Nanobody design against a RelE/ParE family toxin

This site asks a binder to cover exposed hydrophobic side chains while accommodating the acidic groups around them, which are costly to remove from water without a polar partner. It lies across helices, strands and loops of a type II toxin-antitoxin system RelE/ParE family toxin from Actinomycetota.

Target sequence: MNPTDVELHDEIEAWLSRLGQRDWDRVAVIIDRLATSGAAVRMPLSRSLGDGLFELRFTLRQTARRITYRFTKDGRIVLLTTFRKQRGNERHEVARAKRVAAQCAIEYP

Starting nanobody (VHH), 124 residues: QVQLQESGGGLVQPGGSLRLSCAASGFTFRRYFMSWVRQAPEKGLEWVSTISSKSLIIYYKDSVKGRFTVSRDNAKNTLYLQMNSLKPEDAAQYYCARVTGLAEARGVPDNILRGQGTQVTVSS

All structures and outcomes here come from a predictive model rather than from measurement, and real binding may differ. Numbering is sequential along each chain and follows no antibody scheme. Substitutions are always in the binder, and each variant is compared with the parent sequence, the best design up to that point.

1. F33→R/I57→L/T100→G alters all three binding loops. In CDR1, F33 rests on target L8 and W24; in CDR2, I57 lies against target L16, S17 and W24; in CDR3, T100 has no steady partner. The variant is predicted to bind worse, and the model cannot place it reliably. Putting a charge against hydrophobic residues is a plausible cause, though the three effects cannot be separated.

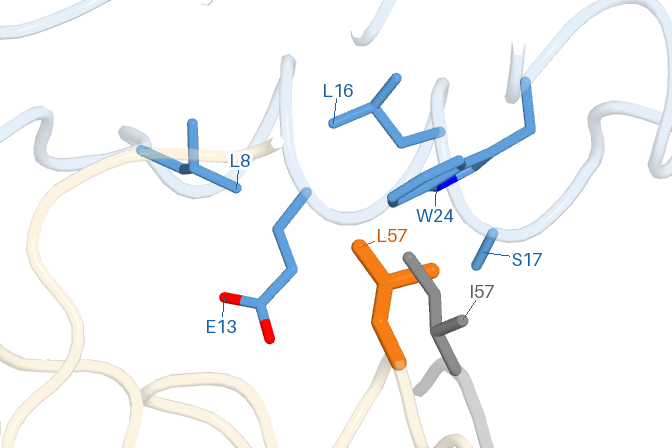
I57→L near target L16, S17 and W24, with the old side chain gray, the new one orange and target residues blue. Throughout, dashed lines are the polar contacts of just the one model drawn; only those that persist from model to model count as bonds in the text.

2. S55→H enlarges a CDR2 residue that only grazes target E13. Predicted binding is about the same, and the parent sequence stays. Histidine is just as marginal a contact, which suggests that this side chain contributes little to the interface.

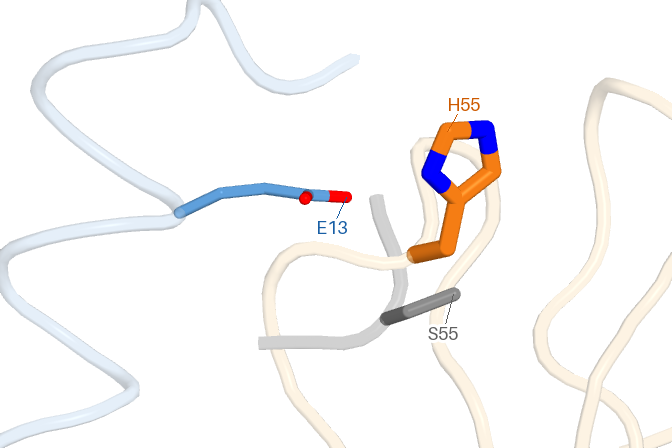
S55→H beside target E13.

3. S52→F removes a CDR2 hydroxyl that hydrogen-bonds to target E13. The predicted effect is neutral, and serine is kept. The binder shifts, however: F52 meets target L8, while F33 leaves target L8 and W24 for T4. Binder R31 gains a backbone hydrogen bond to target T4 and a salt bridge with D5, and K54 stops packing against target D10. The gains and losses appear to cancel.

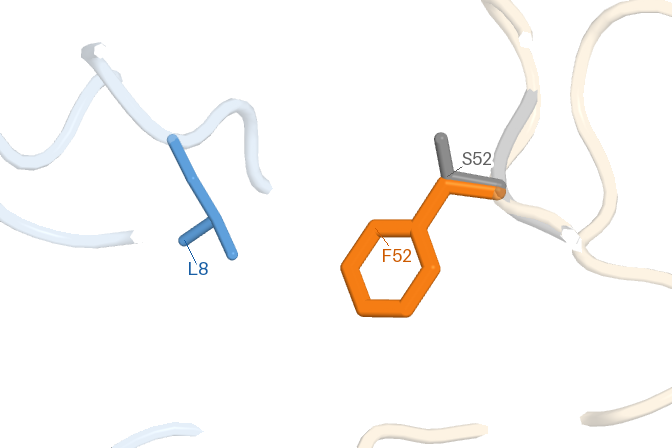
S52→F beside target L8, with the old binder superimposed on the new pose.

4. G101→L adds a side chain where CDR3 only brushes target D32. This variant is more likely to bind, by the model, and becomes the parent sequence. Leucine lies against D32, probably covering surface that glycine leaves open, and it may also make the loop less flexible.

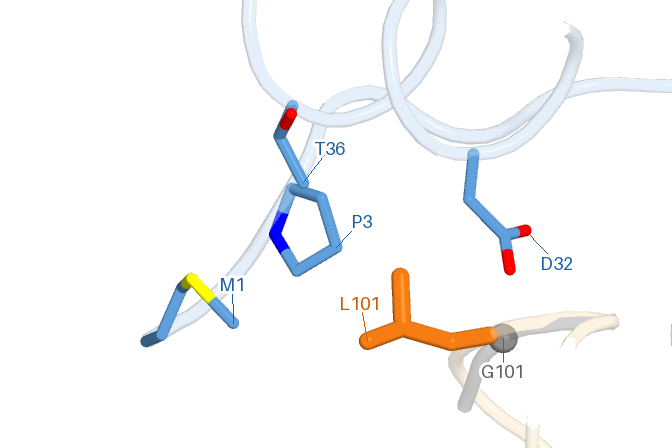
G101→L among target M1, P3, D32 and T36.

5. L101→K puts a positive charge in place of the leucine resting on target D32. The predicted effect is negative, so leucine stays. Lysine contacts target P3 instead and forms no salt bridge with D32. A nearby opposite charge does not ensure pairing, and here useful packing seems to be lost without adequate return.

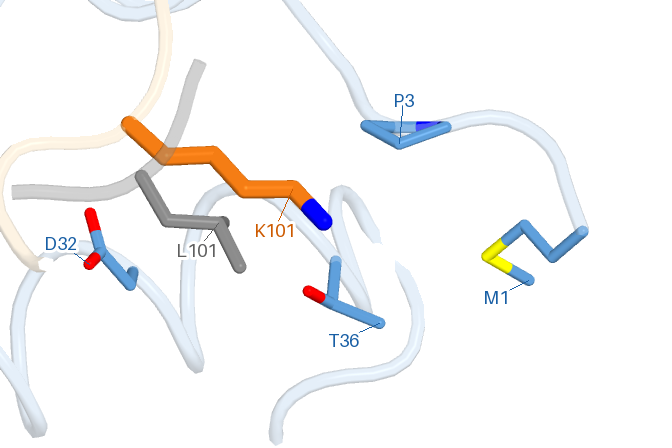
L101→K with target M1, P3, D32 and T36.

6. I57→Y places a phenol ring at the CDR2 position touching target L16, S17 and W24. The variant is predicted to bind about as well and is not adopted. Tyrosine keeps those partners, while binder L56 trades target A14 for D10 and binder R106 reaches target W24. Small adjustments apparently accommodate the ring without net benefit.

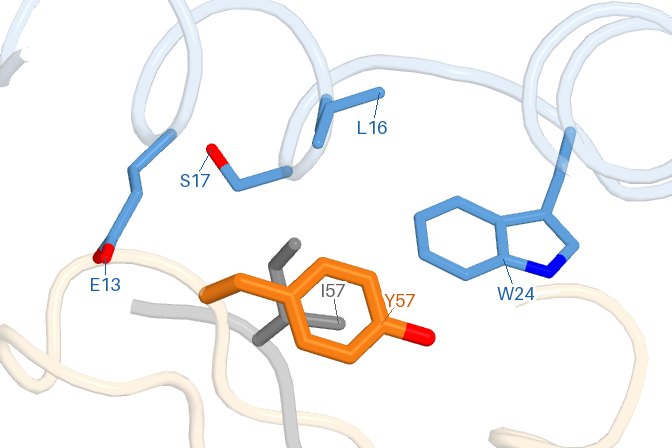
I57→Y against target E13, L16, S17 and W24.

7. Y32→F takes the hydroxyl from a CDR1 tyrosine that both packs against and hydrogen-bonds to target D5. Predicted binding is essentially unchanged, and tyrosine remains. The ring still touches D5, so the lost bond seems to be worth little, perhaps because water can replace it.

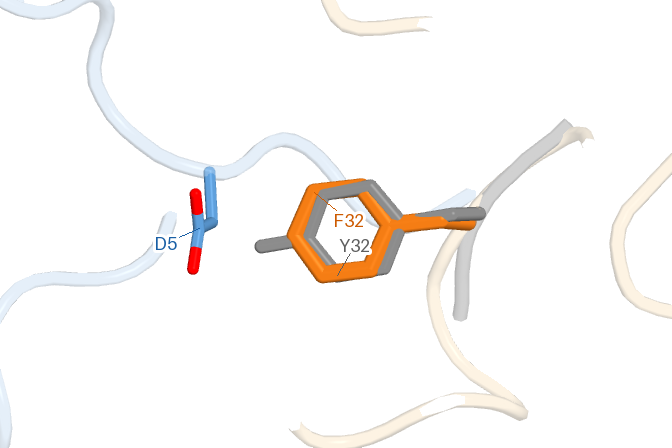
Y32→F next to target D5.

8. R106→S shortens a CDR3 arginine that lies against target Q21 and hydrogen-bonds to it. The variant is far less likely to bind, by the model, which finds no dependable arrangement for the complex. This single substitution marks R106 as important. Its reach, its positive charge near an acidic site, or both may be responsible.

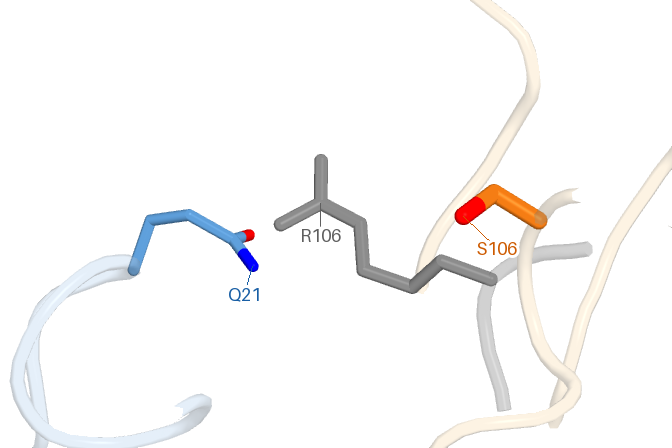
R106→S near target Q21, with the variant overlaid on the earlier design's pose.

9. F33→Y/L56→I/L102→H changes three hydrophobic residues. F33 touches target L8 and W24, and L56 in CDR2 touches target E13 and A14. L102 in CDR3 covers target A28 and I31 and makes a backbone hydrogen bond to D32. The predicted effect is strongly negative, with no trustworthy placement of the binder. Polar groups at 33 and 102 may suit the hydrophobic patch poorly, although the altered branching at 56 could also contribute.

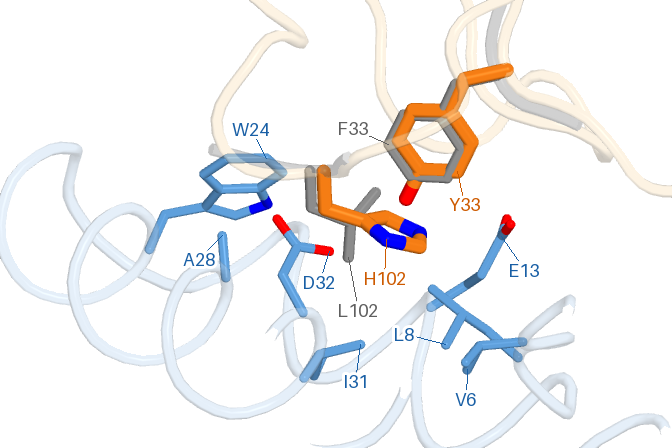
L102→H and F33→Y around target L8, W24, A28, I31 and D32.

10. K54→R/I57→F/A103→S spans CDR2 and CDR3. K54 packs against target D10 and E13, with a salt bridge to the former and a backbone hydrogen bond to the latter. I57 touches target L16, S17 and W24, and A103 has a backbone hydrogen bond to target D32. The variant is predicted to bind worse. Arginine preserves the lysine's contacts and serine adds a hydrogen bond to D32, but F57 has no stable contact with the target. That lost packing is the likeliest cause, though it is not isolated.

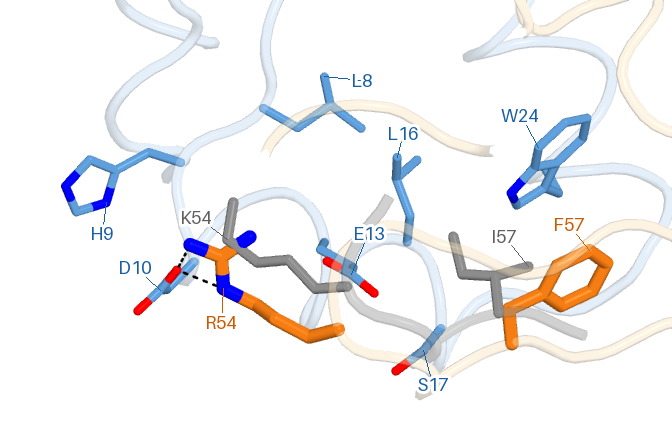
K54→R and I57→F with target D10, E13, L16, S17 and W24.

11. L56→W enlarges the CDR2 residue lying on target E13 and A14. The predicted effect is positive, and tryptophan joins L101 in the parent sequence. It keeps those partners, extends to target D10 and makes a backbone hydrogen bond to E13. The broad indole probably helps by covering more of this helix.

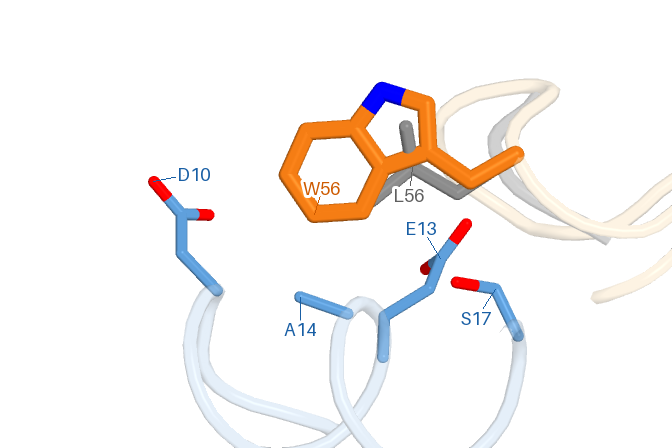
L56→W along target D10, E13, A14 and S17.

12. S52→G/S53→Y/L102→E replaces two CDR2 serines, the first hydrogen-bonded to target E13 and the second just reaching it. It also replaces the leucine that now covers target W24, A28 and I31 and bonds through the backbone to D32. The variant is predicted to bind far worse, and its position on the target is uncertain. Burying a carboxylate on a hydrophobic patch beside D32 is probably costly, but the CDR2 substitutions may share the blame.

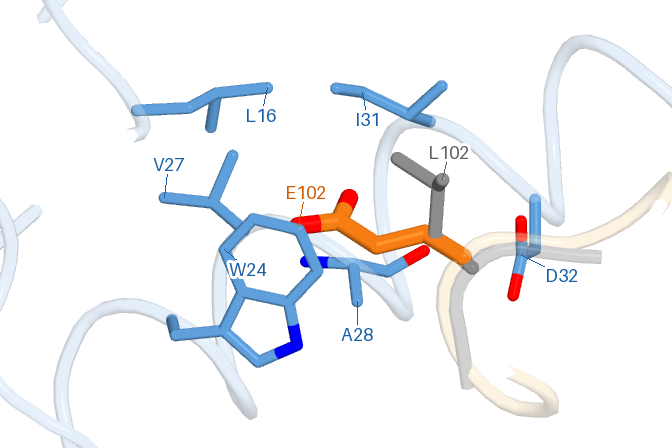
L102→E near target W24, A28, I31 and D32, with the variant overlaid on the earlier design's pose.

13. S53→T/A103→S/A105→V modestly enlarges three side chains. S53 skims target E13, A103 has its backbone hydrogen bond to target D32, and A105 in CDR3 scarcely reaches target W24. By the model, the variant is more likely to bind, and all three substitutions are carried forward. T53 hydrogen-bonds to E13, S103 adds a side-chain bond to D32, and V105 packs against W24. Binder L102 also gains a backbone hydrogen bond to W24, while W56 loses its backbone bond to E13 and T100 loses a contact with target P3. Pairing hydroxyls with carboxylates and valine with an indole plausibly explains the gain, but no one substitution can be credited.

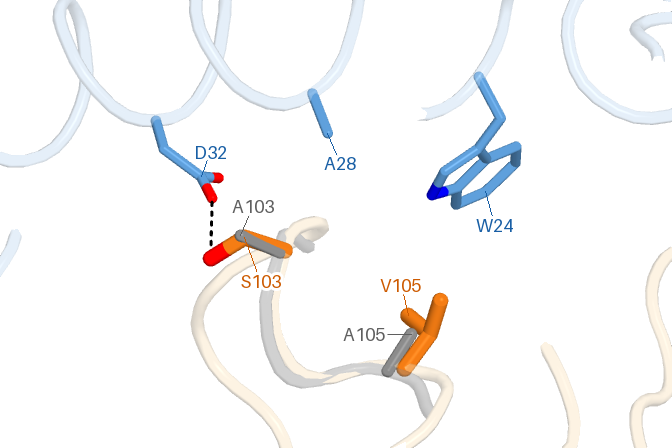
A103→S and A105→V beside target W24, A28 and D32.

14. L101→F puts a ring where leucine now touches target P3 and D32. The predicted effect is neutral, so leucine is retained. Phenylalanine has the same partners, suggesting that either nonpolar side chain covers this spot adequately.

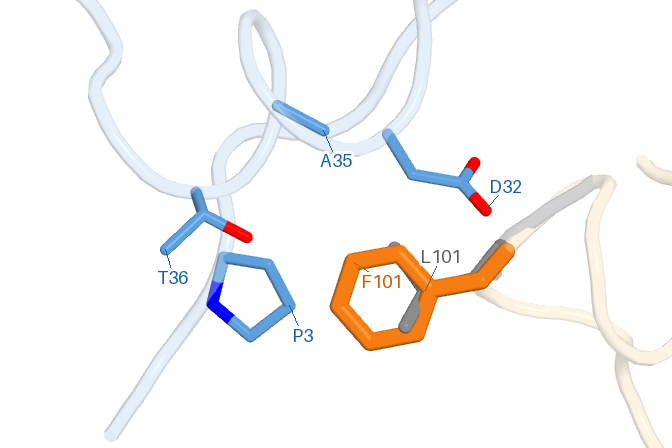
L101→F among target P3, D32, A35 and T36.

15. R31→D/V105→M/R106→Y includes a charge reversal in CDR1, where R31 forms a salt bridge with target E7 and lies against both E7 and the like-charged R76. V105 touches target W24, and R106 touches target Q21. The variant is much less likely to bind, by the model. D31 loses the salt bridge and sits close to the negative E7, whereas M105 still touches W24 and Y106 contacts Q21 and W24. With packing in CDR3 preserved, repulsion and the loss of both arginines are the likelier causes.

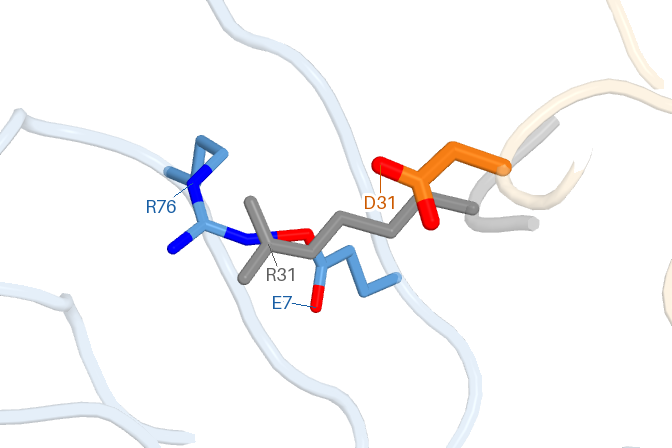
R31→D facing target E7 and R76.

16. W56→G/L102→F/S103→Y moves bulk from CDR2 to CDR3. W56 covers target D10, E13 and A14; L102 covers target W24, A28 and I31; S103 hydrogen-bonds to target D32. The predicted effect is strongly negative. G56 offers only a backbone hydrogen bond to E13, Y103 keeps only the backbone bond to D32, and binder K54 stops packing against D10. F102 extends to target V6 and L8 but loses a backbone bond to W24. Its wider contact either fails to offset these losses or itself crowds the site.

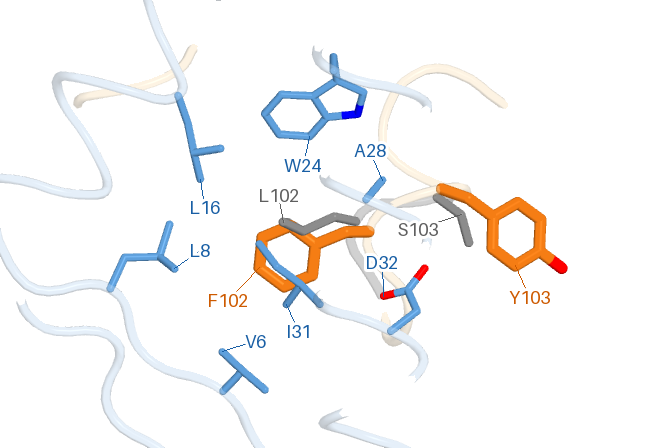
L102→F and S103→Y with target V6, L8, W24, A28, I31 and D32.

17. S52→P/K54→F/R106→E replaces the serine bonded to target E13, the lysine paired with target D10 and the arginine resting on target Q21. The variant is predicted to bind far worse, and no reliable complex emerges. Removing partners for the target's carboxylates while adding negative charge is a likely reason, and proline may also distort CDR2.

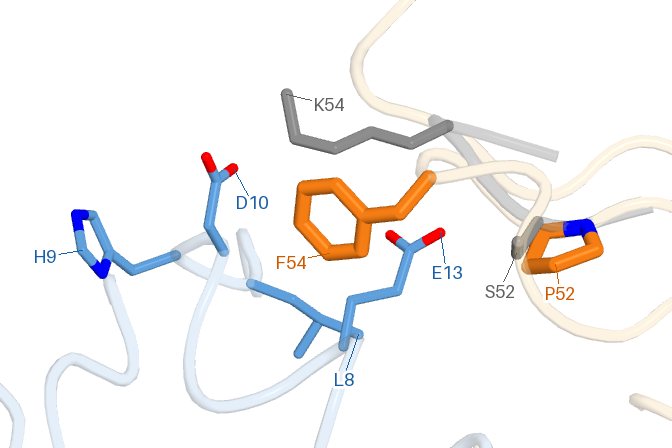
K54→F and S52→P near target L8, H9, D10 and E13, with the variant overlaid on the earlier design's pose.

18. I57→F, now on its own, replaces the isoleucine touching target E13, L16, S17 and W24. The variant is far less likely to bind, by the model, and isoleucine stays. Phenylalanine keeps the same partners, though binder K54 no longer packs against E13. These contacts do not explain so large a drop. Ring size alone cannot either, since tyrosine is tolerated in variant 6, although that comparison precedes W56 and the substitutions of variant 13.

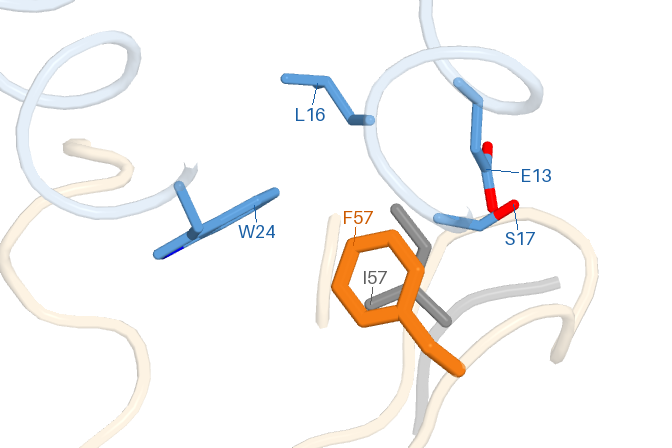
I57→F against target E13, L16, S17 and W24.

The best design overall is variant 13, which carries S53→T/L56→W/G101→L/A103→S/A105→V. It is predicted to bind far better than the starting nanobody, and its interface is modelled with confidence.

Final sequence: QVQLQESGGGLVQPGGSLRLSCAASGFTFRRYFMSWVRQAPEKGLEWVSTISTKSWIIYYKDSVKGRFTVSRDNAKNTLYLQMNSLKPEDAAQYYCARVTLLSEVRGVPDNILRGQGTQVTVSS

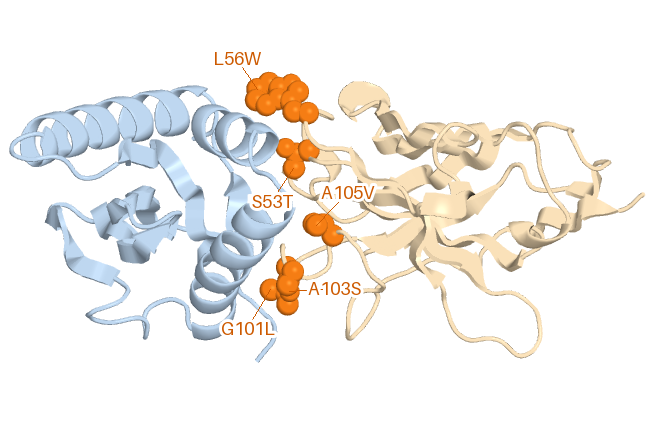
The whole final complex, with the target pale blue, the binder pale orange and side chains that differ from the start as orange spheres.

The predictions favor a binder that covers the target's hydrophobic patch, formed by L8, L16, W24, A28 and I31, with nonpolar side chains, here F33, I57, L102 and V105. The clearest individual gains come from extra packing beside that patch: tryptophan at binder position 56 and leucine at 101, where phenylalanine does about as well. Around these, the model favors positive residues at 31 and 54 for target E7 and D10, small hydroxyl side chains at 52, 53 and 103 for target E13 and D32, and arginine at 106 against target Q21. Of these polar preferences, only R106 is supported by a single substitution, and position 52 also accepts phenylalanine with a shift in pose.

Histidine at binder position 55 and removal of the hydroxyl at 32 make little predicted difference. The predictions argue against lysine at 101, serine at 106 and phenylalanine at 57. On the less direct evidence of combined substitutions, they also disfavor polar or charged groups at 33 and 102, and acidic residues in place of the binder's interface arginines.